Mutating a minibinder against a CopG domain-containing protein

The surface this binder covers is made of several helical stretches and neighbouring loops on a ribbon-helix-helix protein CopG domain-containing protein from Oscillospiraceae. It mixes nonpolar side chains with polar and charged ones.

Target sequence: MKAEVSPLGKNVYSLVLLDDVVDAVDRLACERSVSRSSLVNQILAKYLSCPIPETRIHDIFSCMESMLAEIDNFKIREQPNSSMVTIRSSIHYRYRPTVRYTLELYRKYEPYIGGLRAAFRTQNSSLLQISEDFFHFWQELENQLIGPYFAGREVPSSAEPGRYTRRLRCPKNENDRTCEKSAHAILCYLHEFDSALKEYLGASESGSNLKKAEHKIKREYLEYLKNAIIL

Starting minibinder, 84 residues: MRRRRFDDDDDDEEDDEEYILELMLEAAMELLEEVLEELEEGDDDDDPEDREERREKIERKLELAAMIFEIYLEELEEAEKKRR

Structure prediction before any mutation:
């Protein structure tokens, strides 16, 4: 039977399937919080090696998990749903708070492959203020150094007390879009952000010159860029 | 971490745009030096996959260097407009 063409590249197809198989699919779909159709597409695409957004997202997260297993400073990982992962990092600051990174990957990867959020779980007003100061510093730094890669010459981000969000650019070069390179680029960016945040907070806590810390962060960012895939 | 033996001079300056522009030019020069090194080392490379990887690395570094120069020239043009 001929299926009608859908504007979304999806069509309705009629299939005769075993009830026991469909029941198993539905149980797994429920566990993964996806529809029956979505899970069937993912299973078939994986088995047939057919690229679809769900497979791409899964593969990027799988690569990231492998890479994170080799890094101790990001010790706890959670995956609240199939398109998000949460990574925690401990900070040497009063009461040893954690910063929580949430990465979301989009199904439509152009012009952005996803978004990154950094958030503190704290009520310490000093930490919240210093973190917001850092986020504004980081925004200005990125707009100056890599703004030309983005529409409007601004990196899409927002900064609030204890919360930072930033969209991740889809690289122009198709060779930089593999799952391995995407995972590596995301983790390198996260590592650079986390390192800079810790350095800024450390300088603030010890009473050190923040301007000196800012200059050091700028130098480290430029060094990071030399081998980076710009997201 | 980048080695800066004499950073103890303490540019305790404000967010000086001149400082960041100097860092950008330094980074662009280092990128060009790295490209030259890649070109010299590549003469002994026969593997097609390694040659393609080296080409991609060189291209990426040149693109970044070009963008840095573009930003620098734009900042110089902006400074000239403010003097008018």

All structures and outcomes here are computed by a model, and none comes from an experiment. The starting binder has no reliably predicted position on the target. Each design mutates the running best, initially this starting binder, and is compared with it. Mutations always refer to the binder.

1. What does E56T, in the binder's second helix, do? Prediction: a large gain in predicted binding. The model now places the binder with confidence, and T56 both hydrogen-bonds to target N175 and rests against it. A short, neutral hydroxyl side chain plausibly suits this amide better than a long, charged glutamate does. E56T is carried forward in the new running best.

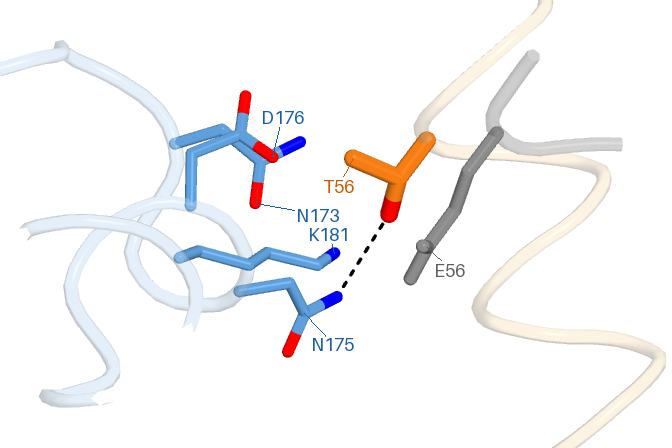
E56T beside target N173, N175, D176 and K181, with the old side chain gray, the new one orange and target residues blue. Each close-up shows one of several predicted models, with close polar atoms joined by dashes; the text counts only contacts that most of the models share.

2. How do L23M in the first helix and E59D in the second fare together? Prediction: the design underperforms in silico. Binder L23 lies against target R219 and L222, whereas M23 keeps only R219. Binder E59 hydrogen-bonds to target N173, which the shorter D59 only grazes. Binder M67 also loses contact with target I146. Either mutation could be responsible, and neither is kept.

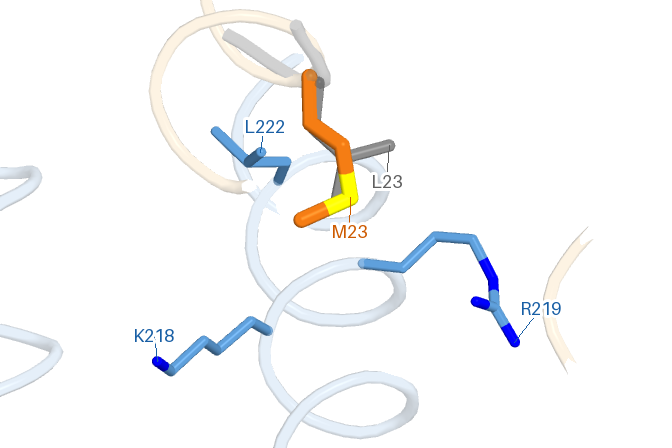
L23M with target K218, R219 and L222.

3. What follows from E63S in the second helix? Prediction: the modelled interface deteriorates sharply. Binder E63 leans on target Y149, and with serine there the binder can no longer be placed reliably. Glutamate offers a stretch of carbon chain as well as a charge, and serine is probably too short to replace it against the ring. The running best stands.

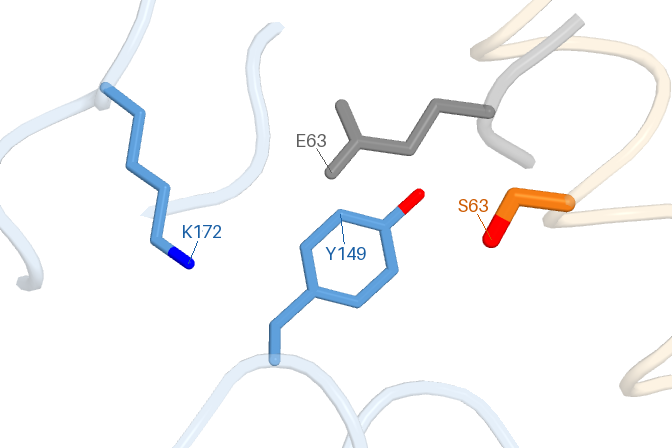
E63S with target Y149 and K172.

4. How does the design respond to A27D in the first helix? Prediction: a large predicted loss. Binder A27 sits in faint contact with target L222 and K226. D27 instead forms a salt bridge with target R219, and the binder adopts a different pose. A carboxylate may be poorly tolerated beside the target's leucine, so the new salt bridge could simply reflect a displaced binder. The mutation is dropped.

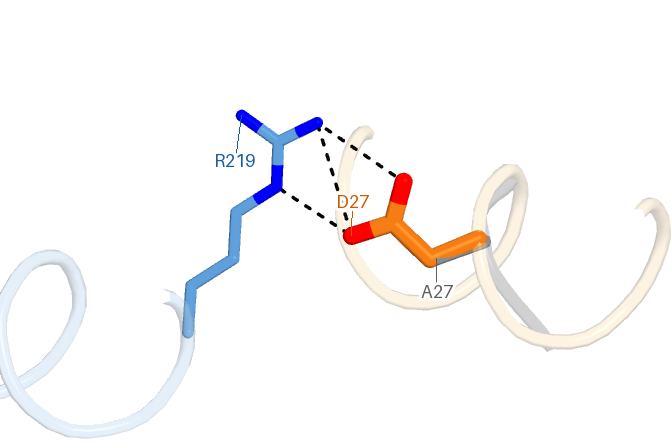
A27D with target R219, the old binder laid onto the new pose.

5. What is the effect of E70P in the second helix? Prediction: the design is inferior by the score. Binder E70 only brushes target R153, and P70 makes no lasting contact. So small a change in contacts explains little. More likely, proline disturbs the helix, since it cannot donate a backbone hydrogen bond. E70 stays in the running best.

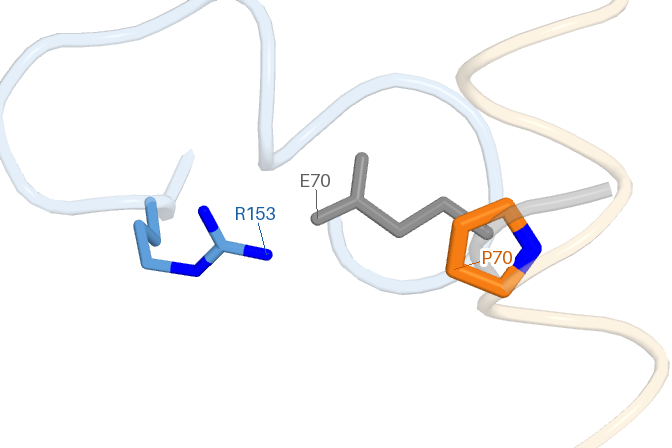
E70P with target R153.

6. What happens with I20M in the first helix? Prediction: the modelled interface improves. Binder I20 touches target Q144 and K218, and M20 keeps both while also reaching L145. The longer, unbranched side chain seems to fit this patch more fully. Elsewhere, binder E75 gains a hydrogen bond to target Q144, while binder M67 loses its contact with target I146. I20M joins E56T in the running best.

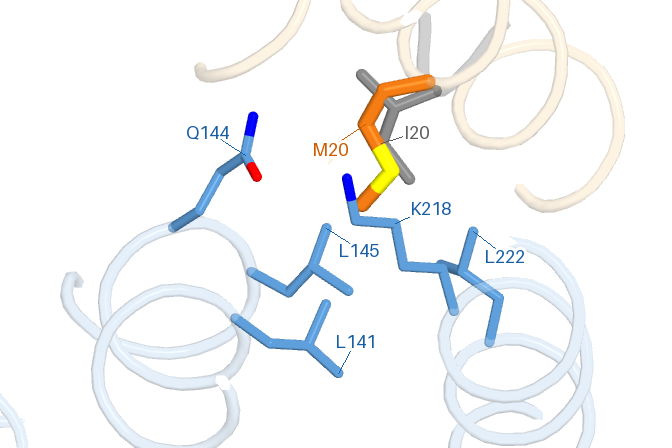
I20M with target L141, Q144, L145, K218 and L222.

7. What comes of pairing K61E and L64P, both in the second helix? Prediction: computed binding is greatly reduced. Binder K61 hydrogen-bonds to target N227 and to the backbone of K226, and binder L64 nestles against target Y149 and L225. After the mutations, the model finds no dependable pose. Glutamate removes a hydrogen-bond donor, and proline may distort the helix as well as give up nonpolar contact. Their effects cannot be separated here, and both are discarded.

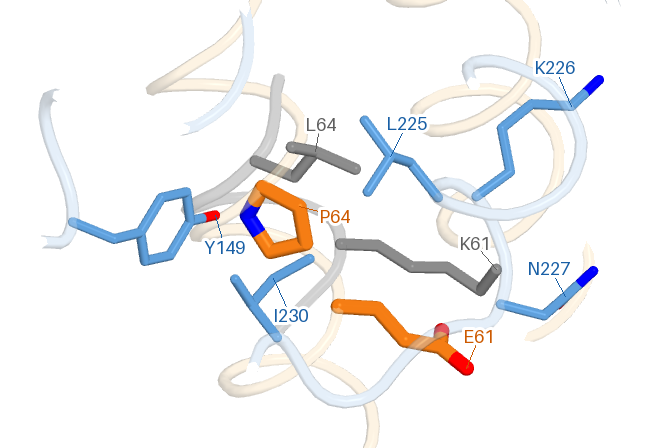
L64P and K61E with target Y149, L225, K226, N227 and I230, the variant laid onto the earlier design's pose.

8. What do A27T in the first helix and E70M in the second do together? Prediction: the design outperforms the running best in silico. Binder A27 by now rests on target L222, and T27 extends that contact to K226. Binder E70 has no consistent partner, whereas M70 settles against target P148. Threonine adds modest bulk without aspartate's charge, and methionine suits the nonpolar proline ring, so either or both may help. Both are carried forward with E56T and I20M.

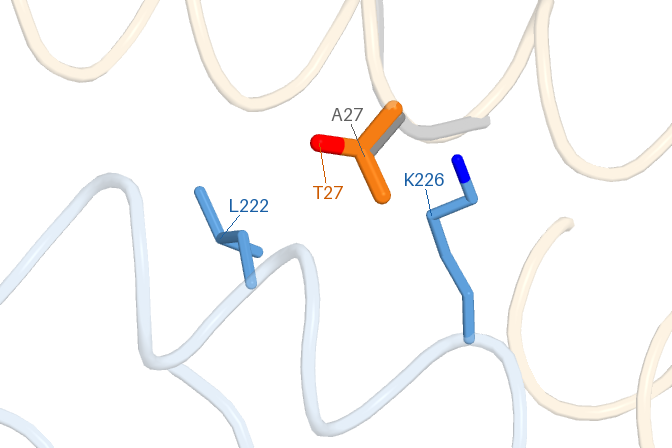
A27T with target L222 and K226.

9. How does K61L, in the second helix, fare? Prediction: a loss in predicted binding. The hydrogen bonds from binder K61 to target N227 and the K226 backbone disappear, and L61 hardly reaches K226. Also lost are the salt bridge from binder E34 to target K226 and the packing of binder R60 against target D176. The lysine's amino group appears to steady this region in a way leucine cannot. K61 is retained.

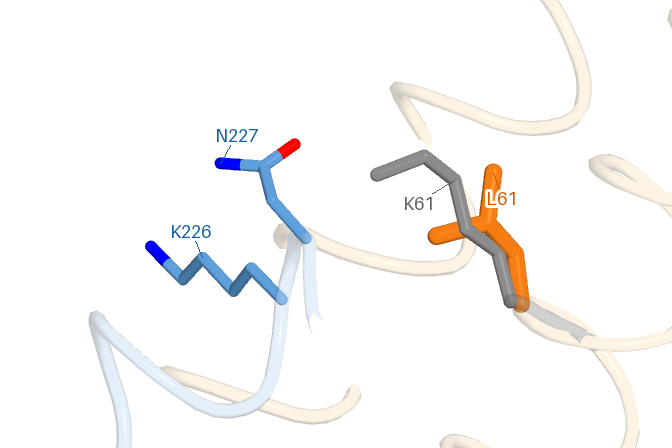
K61L with target K226 and N227.

10. What does Y19F do in the first helix? Prediction: computed binding is essentially unchanged. Binder Y19 lies against target H215 and hydrogen-bonds to its backbone. F19 lacks the hydroxyl and loses that bond, but contacts target K218 and R219 as well as H215. The broader packing may offset the missing bond. The running best keeps Y19.

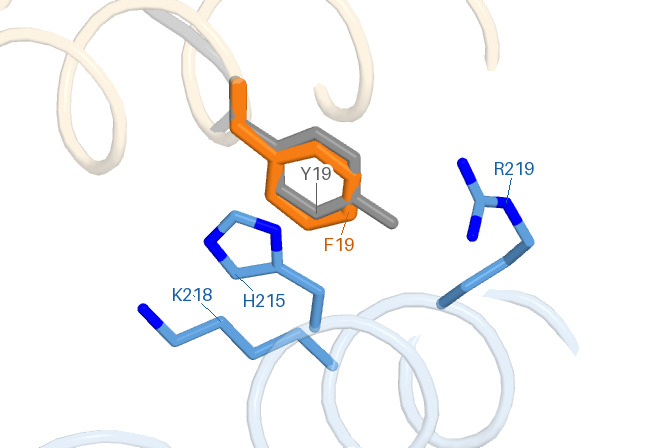
Y19F with target H215, K218 and R219.

11. What results from L23R in the first helix with E53P in the second? Prediction: the design is far inferior by the score. Binder L23 spans target K218, R219 and L222, while R23 touches only R219, a residue of like charge. Binder E53 forms a salt bridge with target K181, whereas P53 has no stable contact and may strain its helix. Binder D16 also stops packing against target K211, and binder Y19 and K61 lose their hydrogen bonds to the target backbone. Neither mutation can be singled out, and neither is kept.

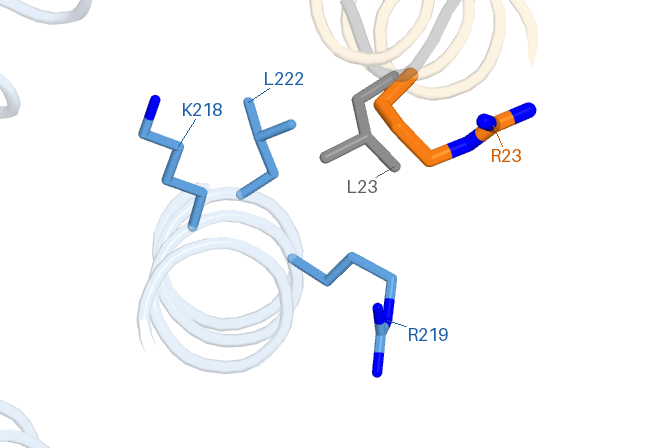
L23R with target K218, R219 and L222.

12. How does the design respond to M67Q in the second helix? Prediction: it performs about the same in silico. Binder M67 contacts target P148 and Y149, and Q67 keeps only Y149. Binder I71 also slips away from target P148. The contacts do not explain why these losses cost so little, though glutamine's similar length may preserve enough of the fit. M67 remains.

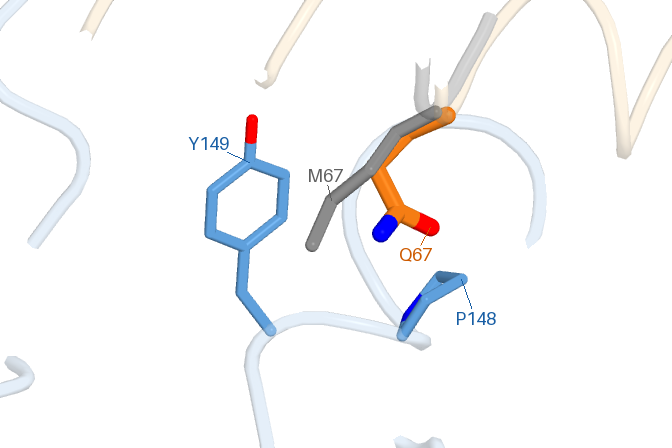
M67Q with target P148 and Y149.

13. What is the effect of L31Y in the first helix? Prediction: modelled binding is strongly reduced. Binder L31 rests against target K226. Y31 keeps that contact, adds target L225 and hydrogen-bonds to the backbone of L222, while binder E34 gains packing against K226. However, binder T27, T56 and R60 lose their packing against target K226, N175 and D176, respectively. The bulky ring may win local contacts by shifting both helices out of place. The mutation is dropped.

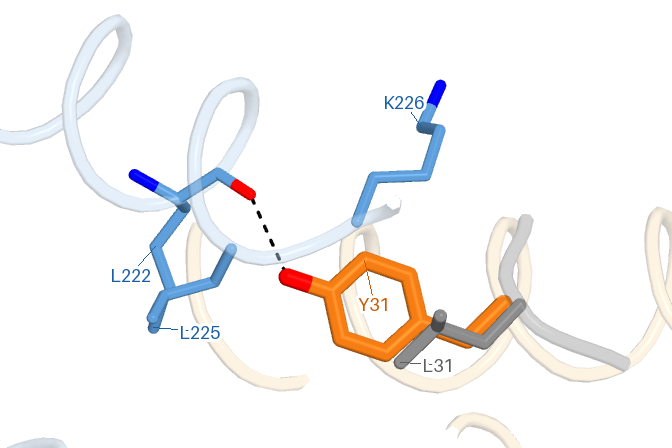
L31Y with target L222, L225 and K226.

14. What happens with M67Y in the second helix? Prediction: the modelled interface holds roughly level. Like the methionine, binder Y67 lies against target P148 and Y149, and the backbone of binder L64 gains a hydrogen bond to Y149. Taken with M67Q, this suggests a position that accepts quite different side chains. The running best stays as it is.

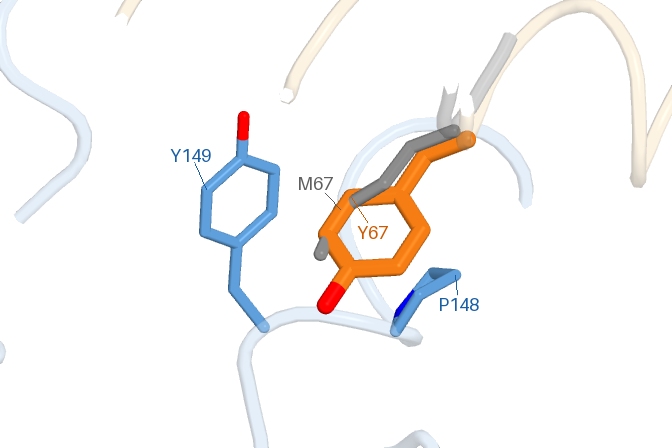
M67Y with target P148 and Y149.

15. What follows from L31R in the first helix? Prediction: the design underperforms by a wide margin in silico. Leucine here contacts target K226, but with arginine the binder has no trustworthy placement. Repulsion from that lysine is one possible cause. Since uncharged tyrosine also fares poorly, limited room may be the shared problem. L31 is retained.

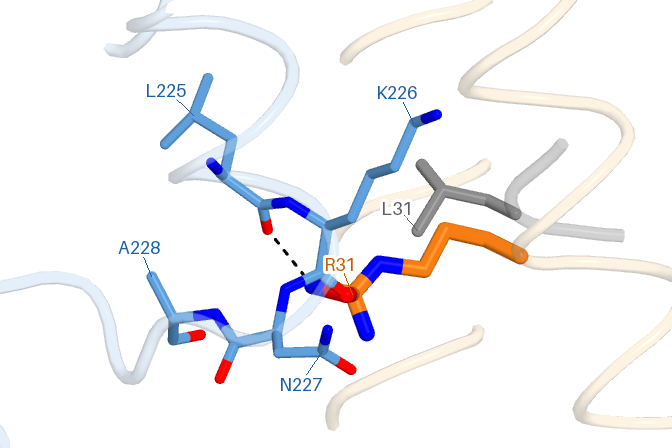
L31R with target L225, K226, N227 and A228.

16. How does R60V, in the second helix, fare? Prediction: a large loss in predicted binding. Binder R60 forms a salt bridge with target D176 and lies along both D176 and I229, despite the nearby positive charge of target K181. V60 merely skims target N173 and D176. Valine presumably lacks both the reach and the charge that this position uses. The mutation is not kept.

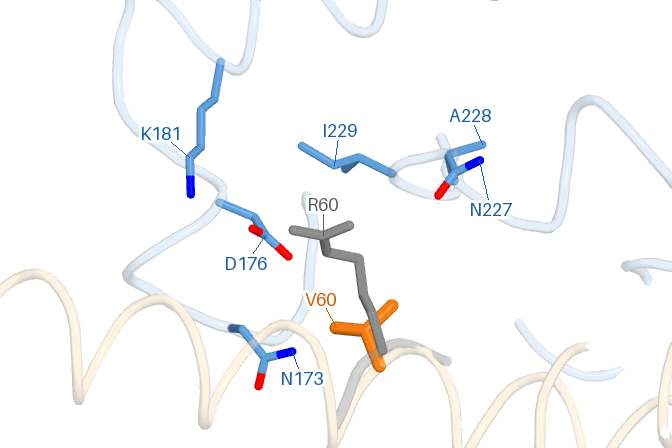
R60V with target N173, D176, K181, N227, A228 and I229.

The overall best is design 8, which carries I20M, A27T, E56T and E70M. It far outperforms the starting binder in silico, and its interface is predicted with confidence.

Final sequence: MRRRRFDDDDDDEEDDEEYMLELMLETAMELLEEVLEELEEGDDDDDPEDREERRTKIERKLELAAMIFMIYLEELEEAEKKRR

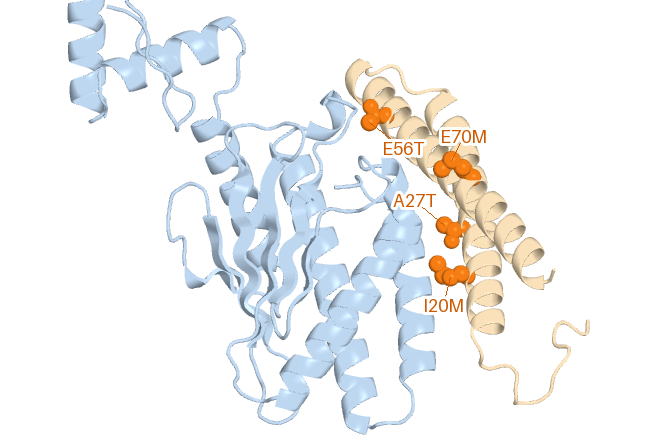
The whole final complex, with the target pale blue, the binder pale orange and the side chains that differ from the start as orange spheres.

What does this target want from a binder? On the binder's first helix, the predictions favor uncharged side chains of well-matched size: methionine at 20 against target Q144, L145 and K218, leucine at 23 across target K218, R219 and L222, and leucine at 31 against target K226. Position 27 suits a small neutral residue beside target L222. The evidence for binder L23 and T27 comes only from paired mutations. Around these, binder D16 and E26 form modelled salt bridges with target K211 and R219, respectively, and binder E30 and E34 with target K226, though none of these acids is varied.

On the second helix, the predictions favor threonine at 56 for target N175, arginine at 60 for target D176 and I229, lysine at 61 for target N227 and the K226 backbone, and glutamate at 63 for target Y149 and K172. Binder L64, M70 and I71 supply nonpolar contact across target L145, P148, Y149 and L225, with their separate contributions unknown.

The predictions allow tyrosine or phenylalanine at binder position 19, and methionine, glutamine or tyrosine at 67. They argue against proline within the second helix, aspartate at 27, tyrosine or arginine at 31, short side chains at 60 and 63, and removing the hydrogen-bond donor at 61. They also count against local contacts gained at the price of moving the rest of the binder out of place.